Side-chain replacements in a minibinder against ribosome-binding factor A

The target is ribosome-binding factor A from the Terrabacteria group.

Target sequence: MPKYKIKRIASDIERYLCDIIINEANDEILKSITITGCDLTNDLSYCKVYFTSLLEMDKKSLEKELNEAAPFLRGKLSKMIEIRHTPELKFIYDESISYGEKIENIIENLNREG

Starting minibinder: NPISREKKVAIYTQQFLKAQMLAKDHGIPELFTDEMKEELLALVPDMSDEEFRALMRKMKETLNEGMNQ

This is the structural model for those sequences.
Amino acid sequence: MPKYKIKRIASDIERYLCDIIINEANDEILKSITITGCDLTNDLSYCKVYFTSLLEMDKKSLEKELNEAAPFLRGKLSKMIEIRHTPELKFIYDESISYGEKIENIIENLNREG
Amino acid sequence: NPISREKKVAIYTQQFLKAQMLAKDHGIPELFTDEMKEELLALVPDMSDEEFRALMRKMKETLNEGMNQ
């Protein structure tokens, strides 16, 4: 599969998932999440979905909750996606959006060494 | 990893909508108004990555403080 086509499919999946999550307004955890990117495998079988959340929940707990919902979201996605097989979804907390926290930790480590 | 102008706008727009929905559900719709949304949107594409992350954190803090009443 050409890489430009994989990236286009991943971008479409990102948009479809955003729409699905907006329409699932009854679940507060789902209402809280923002999708920040999608990485699709070359064989189209698997998609990493990066996200952040408005809730003050532990990121591992958020990942667990979203990944338990992944089959339901995949079911919704299958009705919108143009490829024959809908990829499996894995939700991963996007560390790049929380980068300020990492910067503070780096500074603390430098102070200990210094 | 730098965040492109387009990605900042897309992420901001998504998160502001979610903040509006949650605030409304919790009886505090005044925390995230359409006027605020448009004013911040005009600034978002030109924010540095640090400013953008600070905005995203501030939205989260504001919402959670309001919901914890």

All structures here are predicted, and every verdict on binding is computed from them rather than measured.

Candidate 1. We begin with L22K, in the binder's first helix, where the leucine rests against target E28, K31, S32 and L54. The result is expected to be a much weaker binder than the starting design, which remains the incumbent. No reliable bound arrangement emerges. Probably this site suits a compact, greasy side chain, and a positive charge beside the target's K31 is unwelcome.

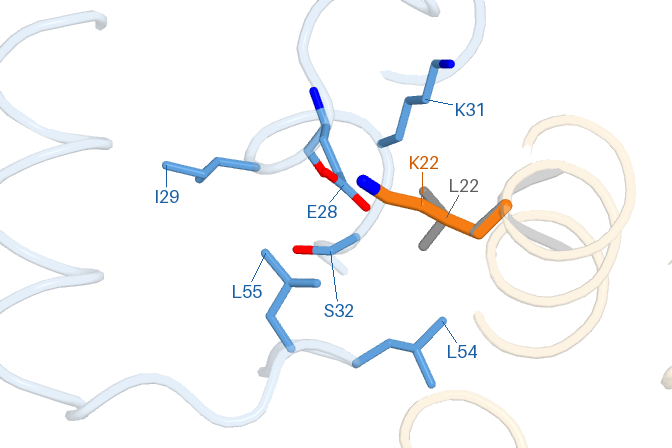
L22K overlaid on the earlier pose near target E28, K31, S32 and L54, with the old side chain gray, the new one orange and target residues blue. In every panel, a dashed line is a polar contact in that particular model; the text follows the consensus of the predictions, so the two can differ.

Candidate 2. Next come M21Y and H26T together, both in the first helix. The methionine only grazes target I22, while the histidine hydrogen-bonds to target E28. We expect a far weaker binder, and keep neither. The complex cannot be placed with confidence. Threonine may be too short to reach E28, or tyrosine too bulky, but we cannot separate the two.

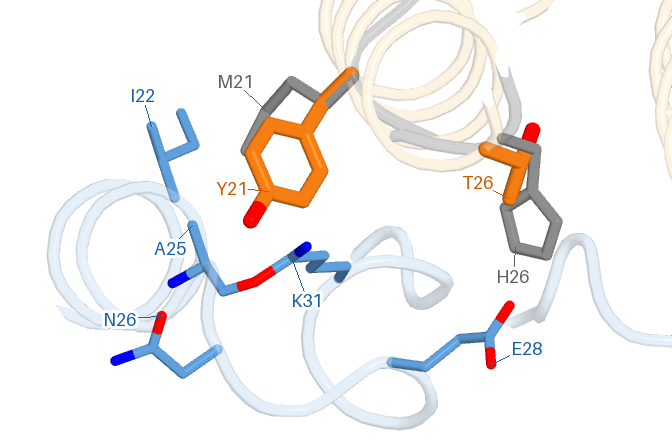
M21Y and H26T overlaid on the earlier pose, near target I22, E28 and K31.

Candidate 3. A19N changes a first-helix alanine that just brushes target L54. This candidate is expected to bind much more weakly, so alanine stays. Again the docking is uncertain. Asparagine is a poorer helix former and puts a polar group near a hydrophobic one, either of which could matter.

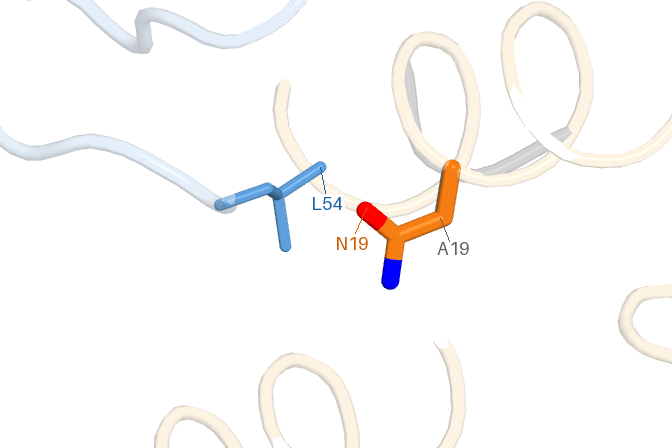
A19N overlaid on the earlier pose, beside target L54.

Candidate 4. Early in the same helix we try K7P. The lysine hydrogen-bonds to the backbone of target T36. A much weaker binder is expected, and the incumbent stands. The prediction settles on no dependable complex. Proline cannot donate that hydrogen bond, and it may also distort the helix.

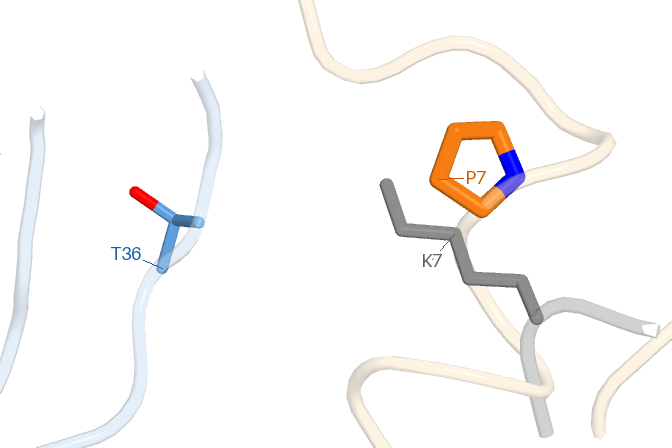
K7P beside target T36.

Candidate 5. This one pairs I11L with K18E, both in the first helix. The isoleucine lies against target T36; the lysine touches target I22 and hydrogen-bonds to the backbone of target I33. The pair is expected to make a far weaker binder and is dropped. There is no trustworthy pose to inspect. Glutamate cannot donate to a backbone carbonyl and leucine has a different shape, but either change could be responsible.

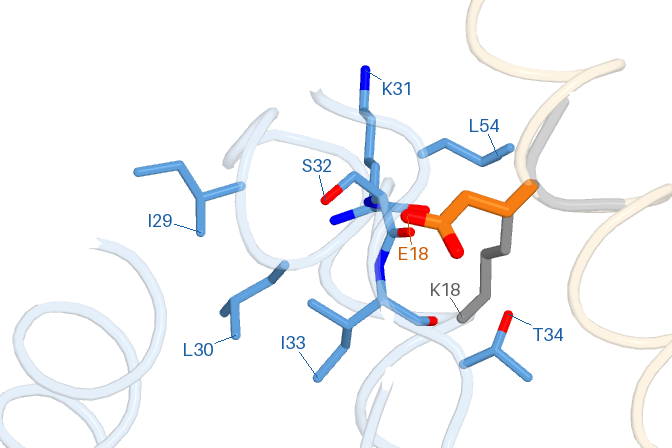
K18E overlaid on the earlier pose, near target K31, S32, I33 and T34.

Candidate 6. A10R replaces a first-helix alanine that has no consistent contact with the target. It is expected to be a stronger binder, and it becomes the incumbent. The arginine forms a salt bridge with target E14. The likely lesson is that a long, positive side chain can reach an acidic partner that alanine leaves unused.

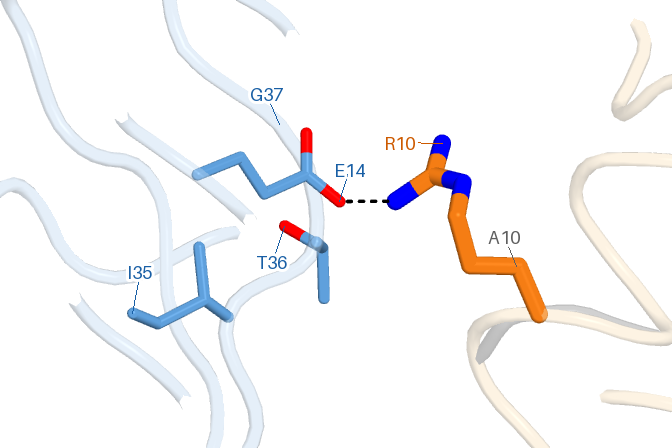
A10R near target E14, I35 and T36, with the old binder overlaid on the new pose.

Candidate 7. Now we try K18M, at the lysine that meets target I22 and the backbone of target I33. We expect an equally strong binder, more or less, so the incumbent keeps its lysine. Methionine nestles against target I21, I22 and K31, and binder Q14 takes up a hydrogen bond to the I33 backbone. Those gains plausibly balance the loss of the lysine's bond.

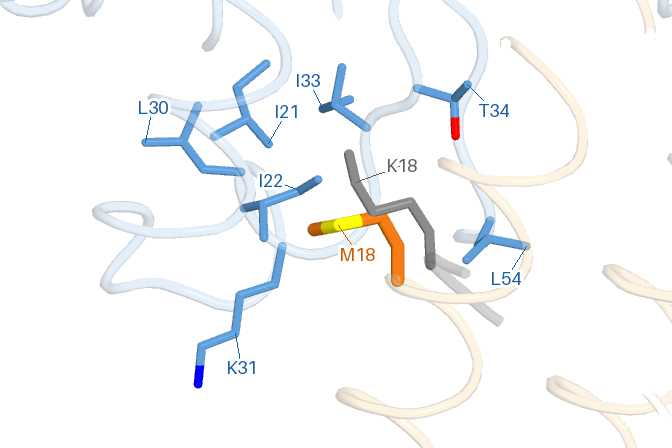
K18M among target I21, I22, K31 and I33.

Candidate 8. K7Q acts on a lysine that, in the incumbent, makes only glancing contact with target T36. The expectation is a much weaker binder, and we set it aside. Glutamine also just skims T36, so the local contacts do not explain the drop. Farther off, binder Q15 and R57 gain hydrogen bonds, while binder Q14 loses its bond to the target's I35 backbone and binder K18 moves off target I22. That rearrangement may be the cost.

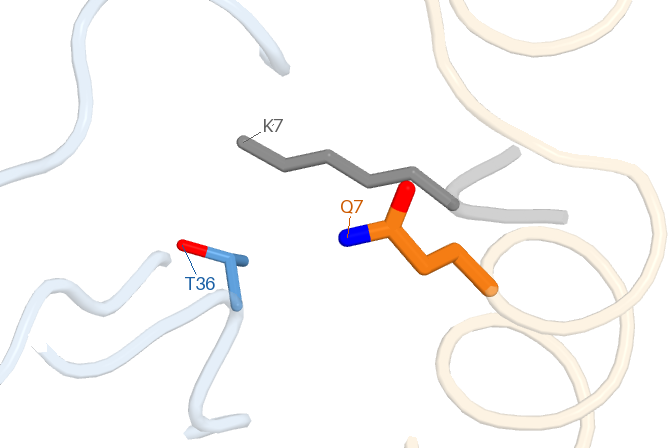
K7Q beside target T36.

Candidate 9. We return to L22K, now with R10 present. The leucine still sits among target E28, K31, S32 and L54. Once more the candidate is expected to be a far weaker binder, and leucine stays. No convincing complex forms, so the added salt bridge apparently cannot make up for this replacement.

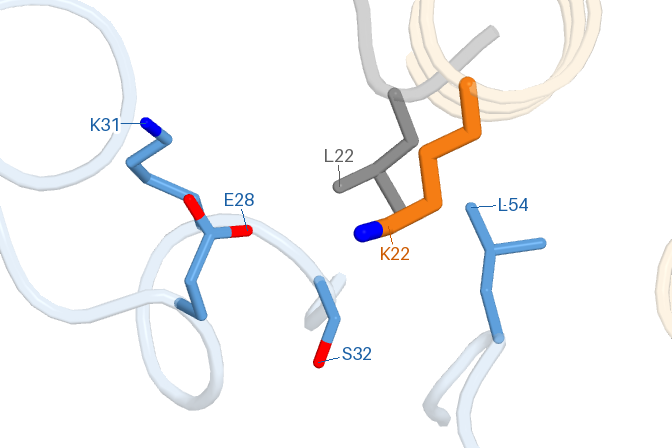
L22K near target E28, K31, S32 and L54.

Candidate 10. Q15Y changes a first-helix glutamine that lies against target T34 and L54. It is expected to be a weaker binder than the incumbent and goes no further. Tyrosine reaches target T52 and L54 and hydrogen-bonds to the target's S53 backbone. Meanwhile binder Q14 loses target C18, T34 and its bond to the I35 backbone. The ring seems to win its contacts at its neighbor's expense.

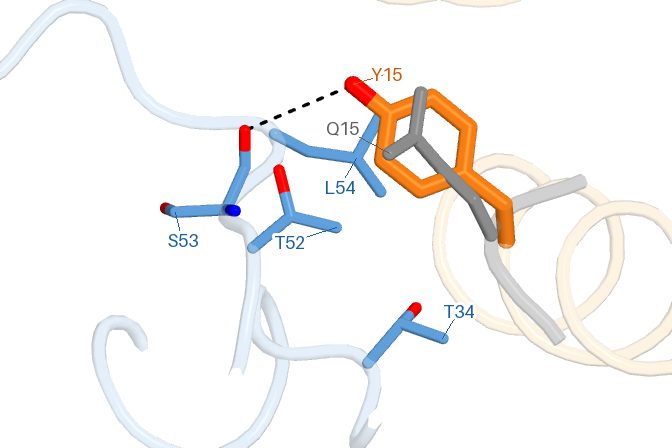
Q15Y among target T34, T52, S53 and L54.

Candidate 11. L22I swaps the leucine that touches target E28, K31, S32 and L54 for its isomer. Here we expect a much weaker binder, and retain leucine. Isoleucine keeps S32 and L54 but misses E28 and K31, and binder H26 loses its hydrogen bond to E28. Being hydrophobic is evidently not enough: branching closer to the backbone probably spoils the fit.

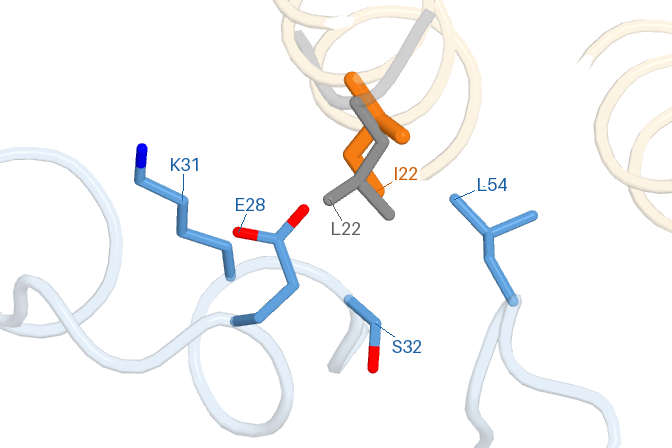
L22I near target E28, K31, S32 and L54.

Candidate 12. L43E lies in the binder's second helix, where the leucine makes no lasting target contact. A stronger binder is expected, and this is our new incumbent. The glutamate also stays clear of the target, although binder R57 gains a hydrogen bond to the backbone of target G100. The contacts offer no direct explanation; an effect on the binder's own fold or charge is possible.

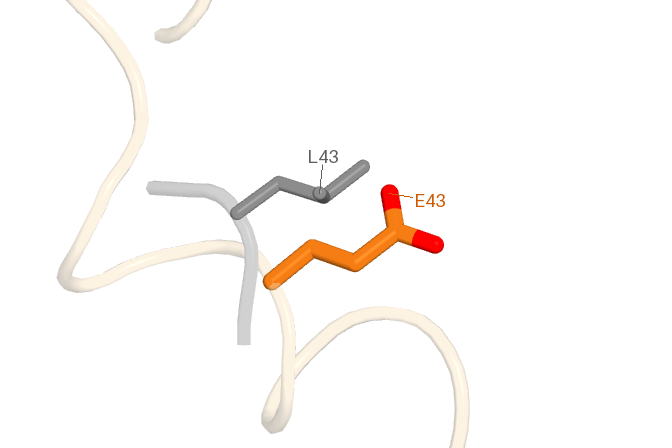
L43E, with no target residue close enough to be drawn.

Candidate 13. Back in the first helix, Q14F replaces a glutamine that touches target C18 and T34 and hydrogen-bonds to the target's I35 backbone. This is expected to be a far weaker binder, so glutamine stays. The ring contacts target C18, I22, T34 and I35, but the binder shifts, and its K18 and R57 lose their bonds to the target backbone. Extra hydrophobic contact seems a poor trade for an amide that helps hold the helix in register.

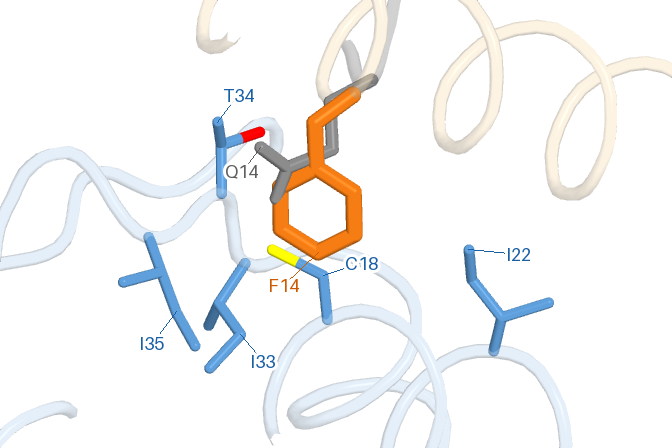
Q14F among target C18, I22, T34 and I35.

Candidate 14. K18F again replaces the lysine that touches target I22 and bonds to the target's I33 backbone. Binding is expected to be much weaker, and the incumbent holds. Phenylalanine lands against target E28, K31, S32 and L55 as the binder repositions. Despite some new contacts elsewhere, binder Q14 loses its bond to target I35 and binder L22 leaves target E28. Since methionine is tolerated, the trouble is probably the ring's rigid bulk.

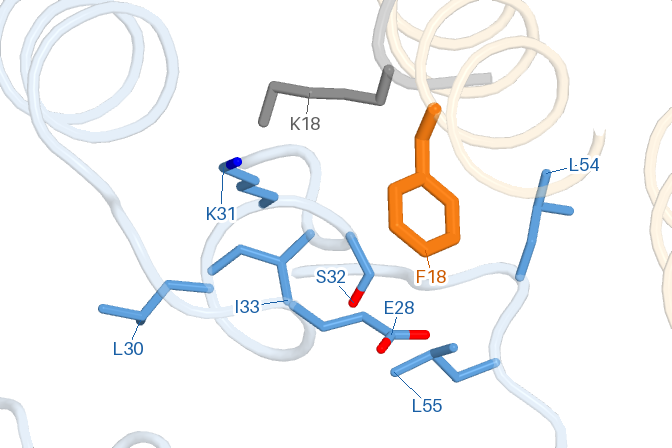
K18F near target E28, K31, S32 and L55.

Candidate 15. In the third helix, A54Y changes an alanine with no regular partner on the target. The candidate is expected to be neither a stronger nor a weaker binder, and is not carried forward. Tyrosine finds no regular partner either, which presumably explains the indifference.

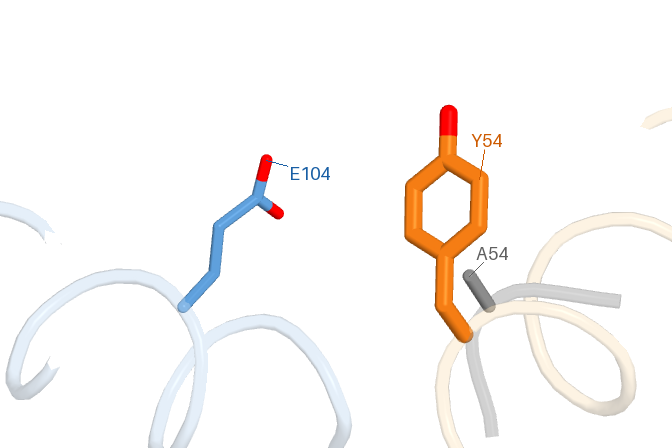
A54Y with target E104.

Candidate 16. K60F and L63W arrive together in the third helix. The lysine hydrogen-bonds to the backbone of target S53 and L55 and touches target L54 and E56; the leucine also touches L54. We expect a much weaker binder and discard both. Both rings contact L54, and phenylalanine also meets target E56 and Y99, but the lysine's bonds are gone. The binder moves, and its Q14, K18 and R57 lose their bonds to the target backbone. Lost polar anchoring, added bulk or both may be responsible.

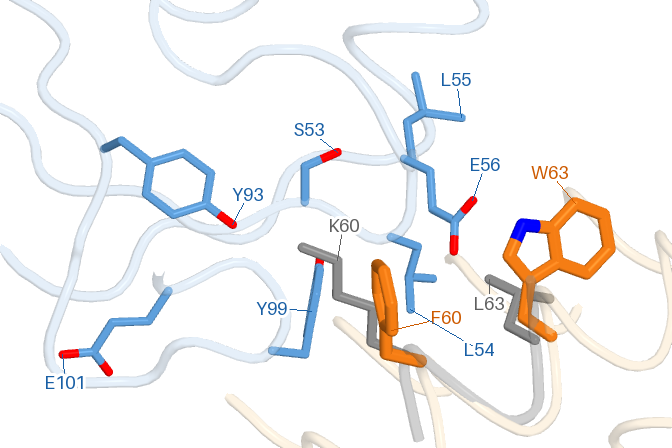
K60F and L63W near target S53, L54, L55, E56 and Y99.

Candidate 17. K18M now comes with E61V. The lysine meets target I22 and the target's I33 backbone, while the third-helix glutamate has no persistent target contact. Together they are expected to give a stronger binder, which takes over as incumbent. Methionine contacts target I21, I22 and K31, and valine stays off the target. Binder R10 adds close contact with target E14 and a bond to the target's I35 backbone, and binder Q14 reaches target I22, though binder R57 releases target G100. The first helix may be better seated. K18M alone made no difference on an earlier background, so neither replacement can claim the credit.

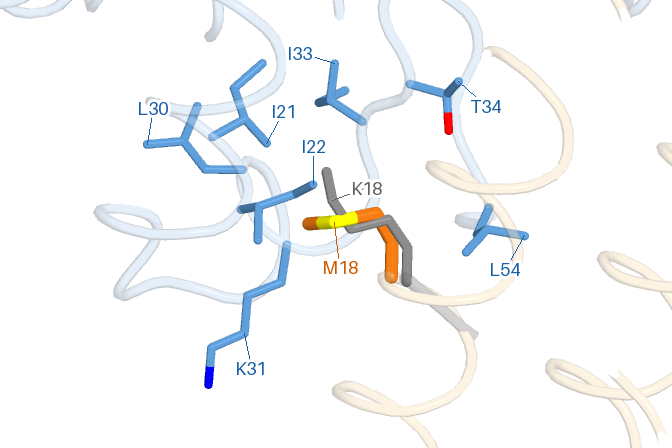
K18M among target I21, I22, K31 and I33.

Candidate 18. V61D replaces that valine, which has no settled contact with the target. The expected binding strength is about the same, so valine remains. Aspartate brings its negative charge close to target E56 with little apparent penalty. This suggests that valine itself is not essential here.

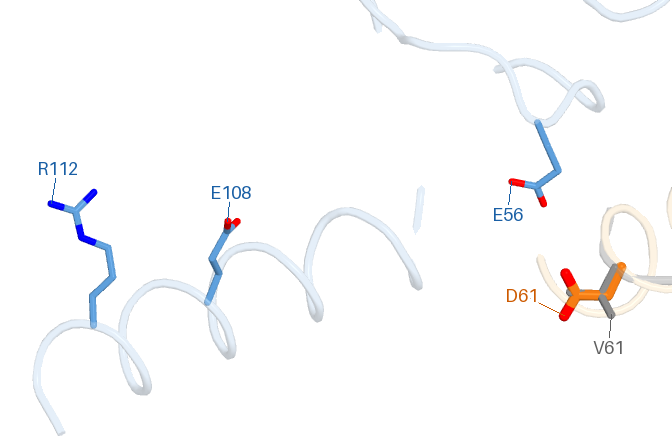
V61D with target E56, E108 and R112.

Candidate 19. K60N changes the lysine that lies along target L54 and E56 and hydrogen-bonds to the target's L55 backbone. It is expected to be a far weaker binder, and we keep the lysine. Asparagine touches L54 and bonds to the backbone of target S53 and L54, but loses L55 and E56, while binder Q14 slips off target I22. Hydrogen bonding alone seems insufficient; lysine's reach and its positive charge near E56 probably matter too.

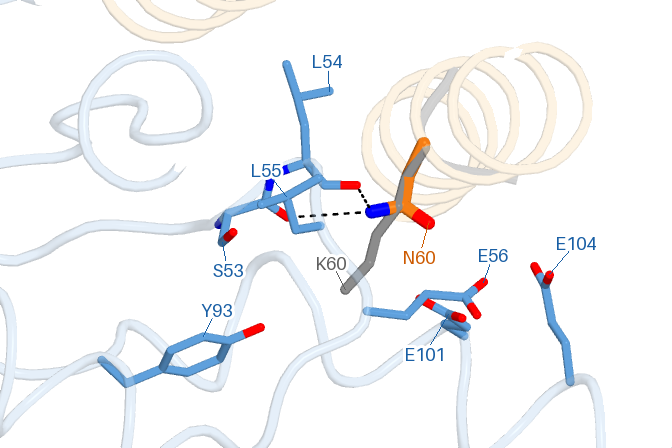
K60N near target S53, L54, L55 and E56.

The best design overall is candidate 17, carrying A10R, K18M, L43E and E61V. Its modelled interface is confident, and it is expected to be a much stronger binder than the starting design.

Final sequence: NPISREKKVRIYTQQFLMAQMLAKDHGIPELFTDEMKEELLAEVPDMSDEEFRALMRKMKVTLNEGMNQ

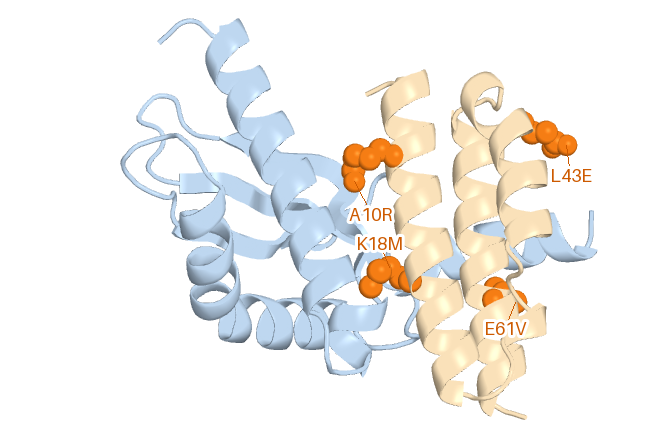
The final complex, with the target pale blue, the binder pale orange and the side chains that differ from the start as orange spheres.

So what does this target want? The predictions favor a first helix that offers hydrogen bonds to the target's strand from I33 to T36. Binder Q14 is central, bonding to the I33 and I35 backbone, with lysine at 7 reaching T36 and arginine at 10 pairing with target E14. Binder I11 and Q15 lie along the same strand. Binder position 18 suits a long, flexible side chain, methionine or lysine, against target I22. Position 19 does better as alanine than asparagine, and position 22 favors leucine over both isoleucine and lysine. Beyond it, binder D25 and H26 pair with target K31 and E28.

On the third helix, the predictions favor lysine at 60, which joins binder L63 and N64 in gripping the target's loop around L54, while binder R53 bonds to the backbone of target S96. Binder positions 54 and 61 look tolerant, and glutamate is favored at 43 for reasons the contacts leave open. The predictions argue against aromatic rings at binder positions 14, 15 and 18, against proline or glutamine at 7, and against new contacts that come at the cost of Q14's hold on the target backbone.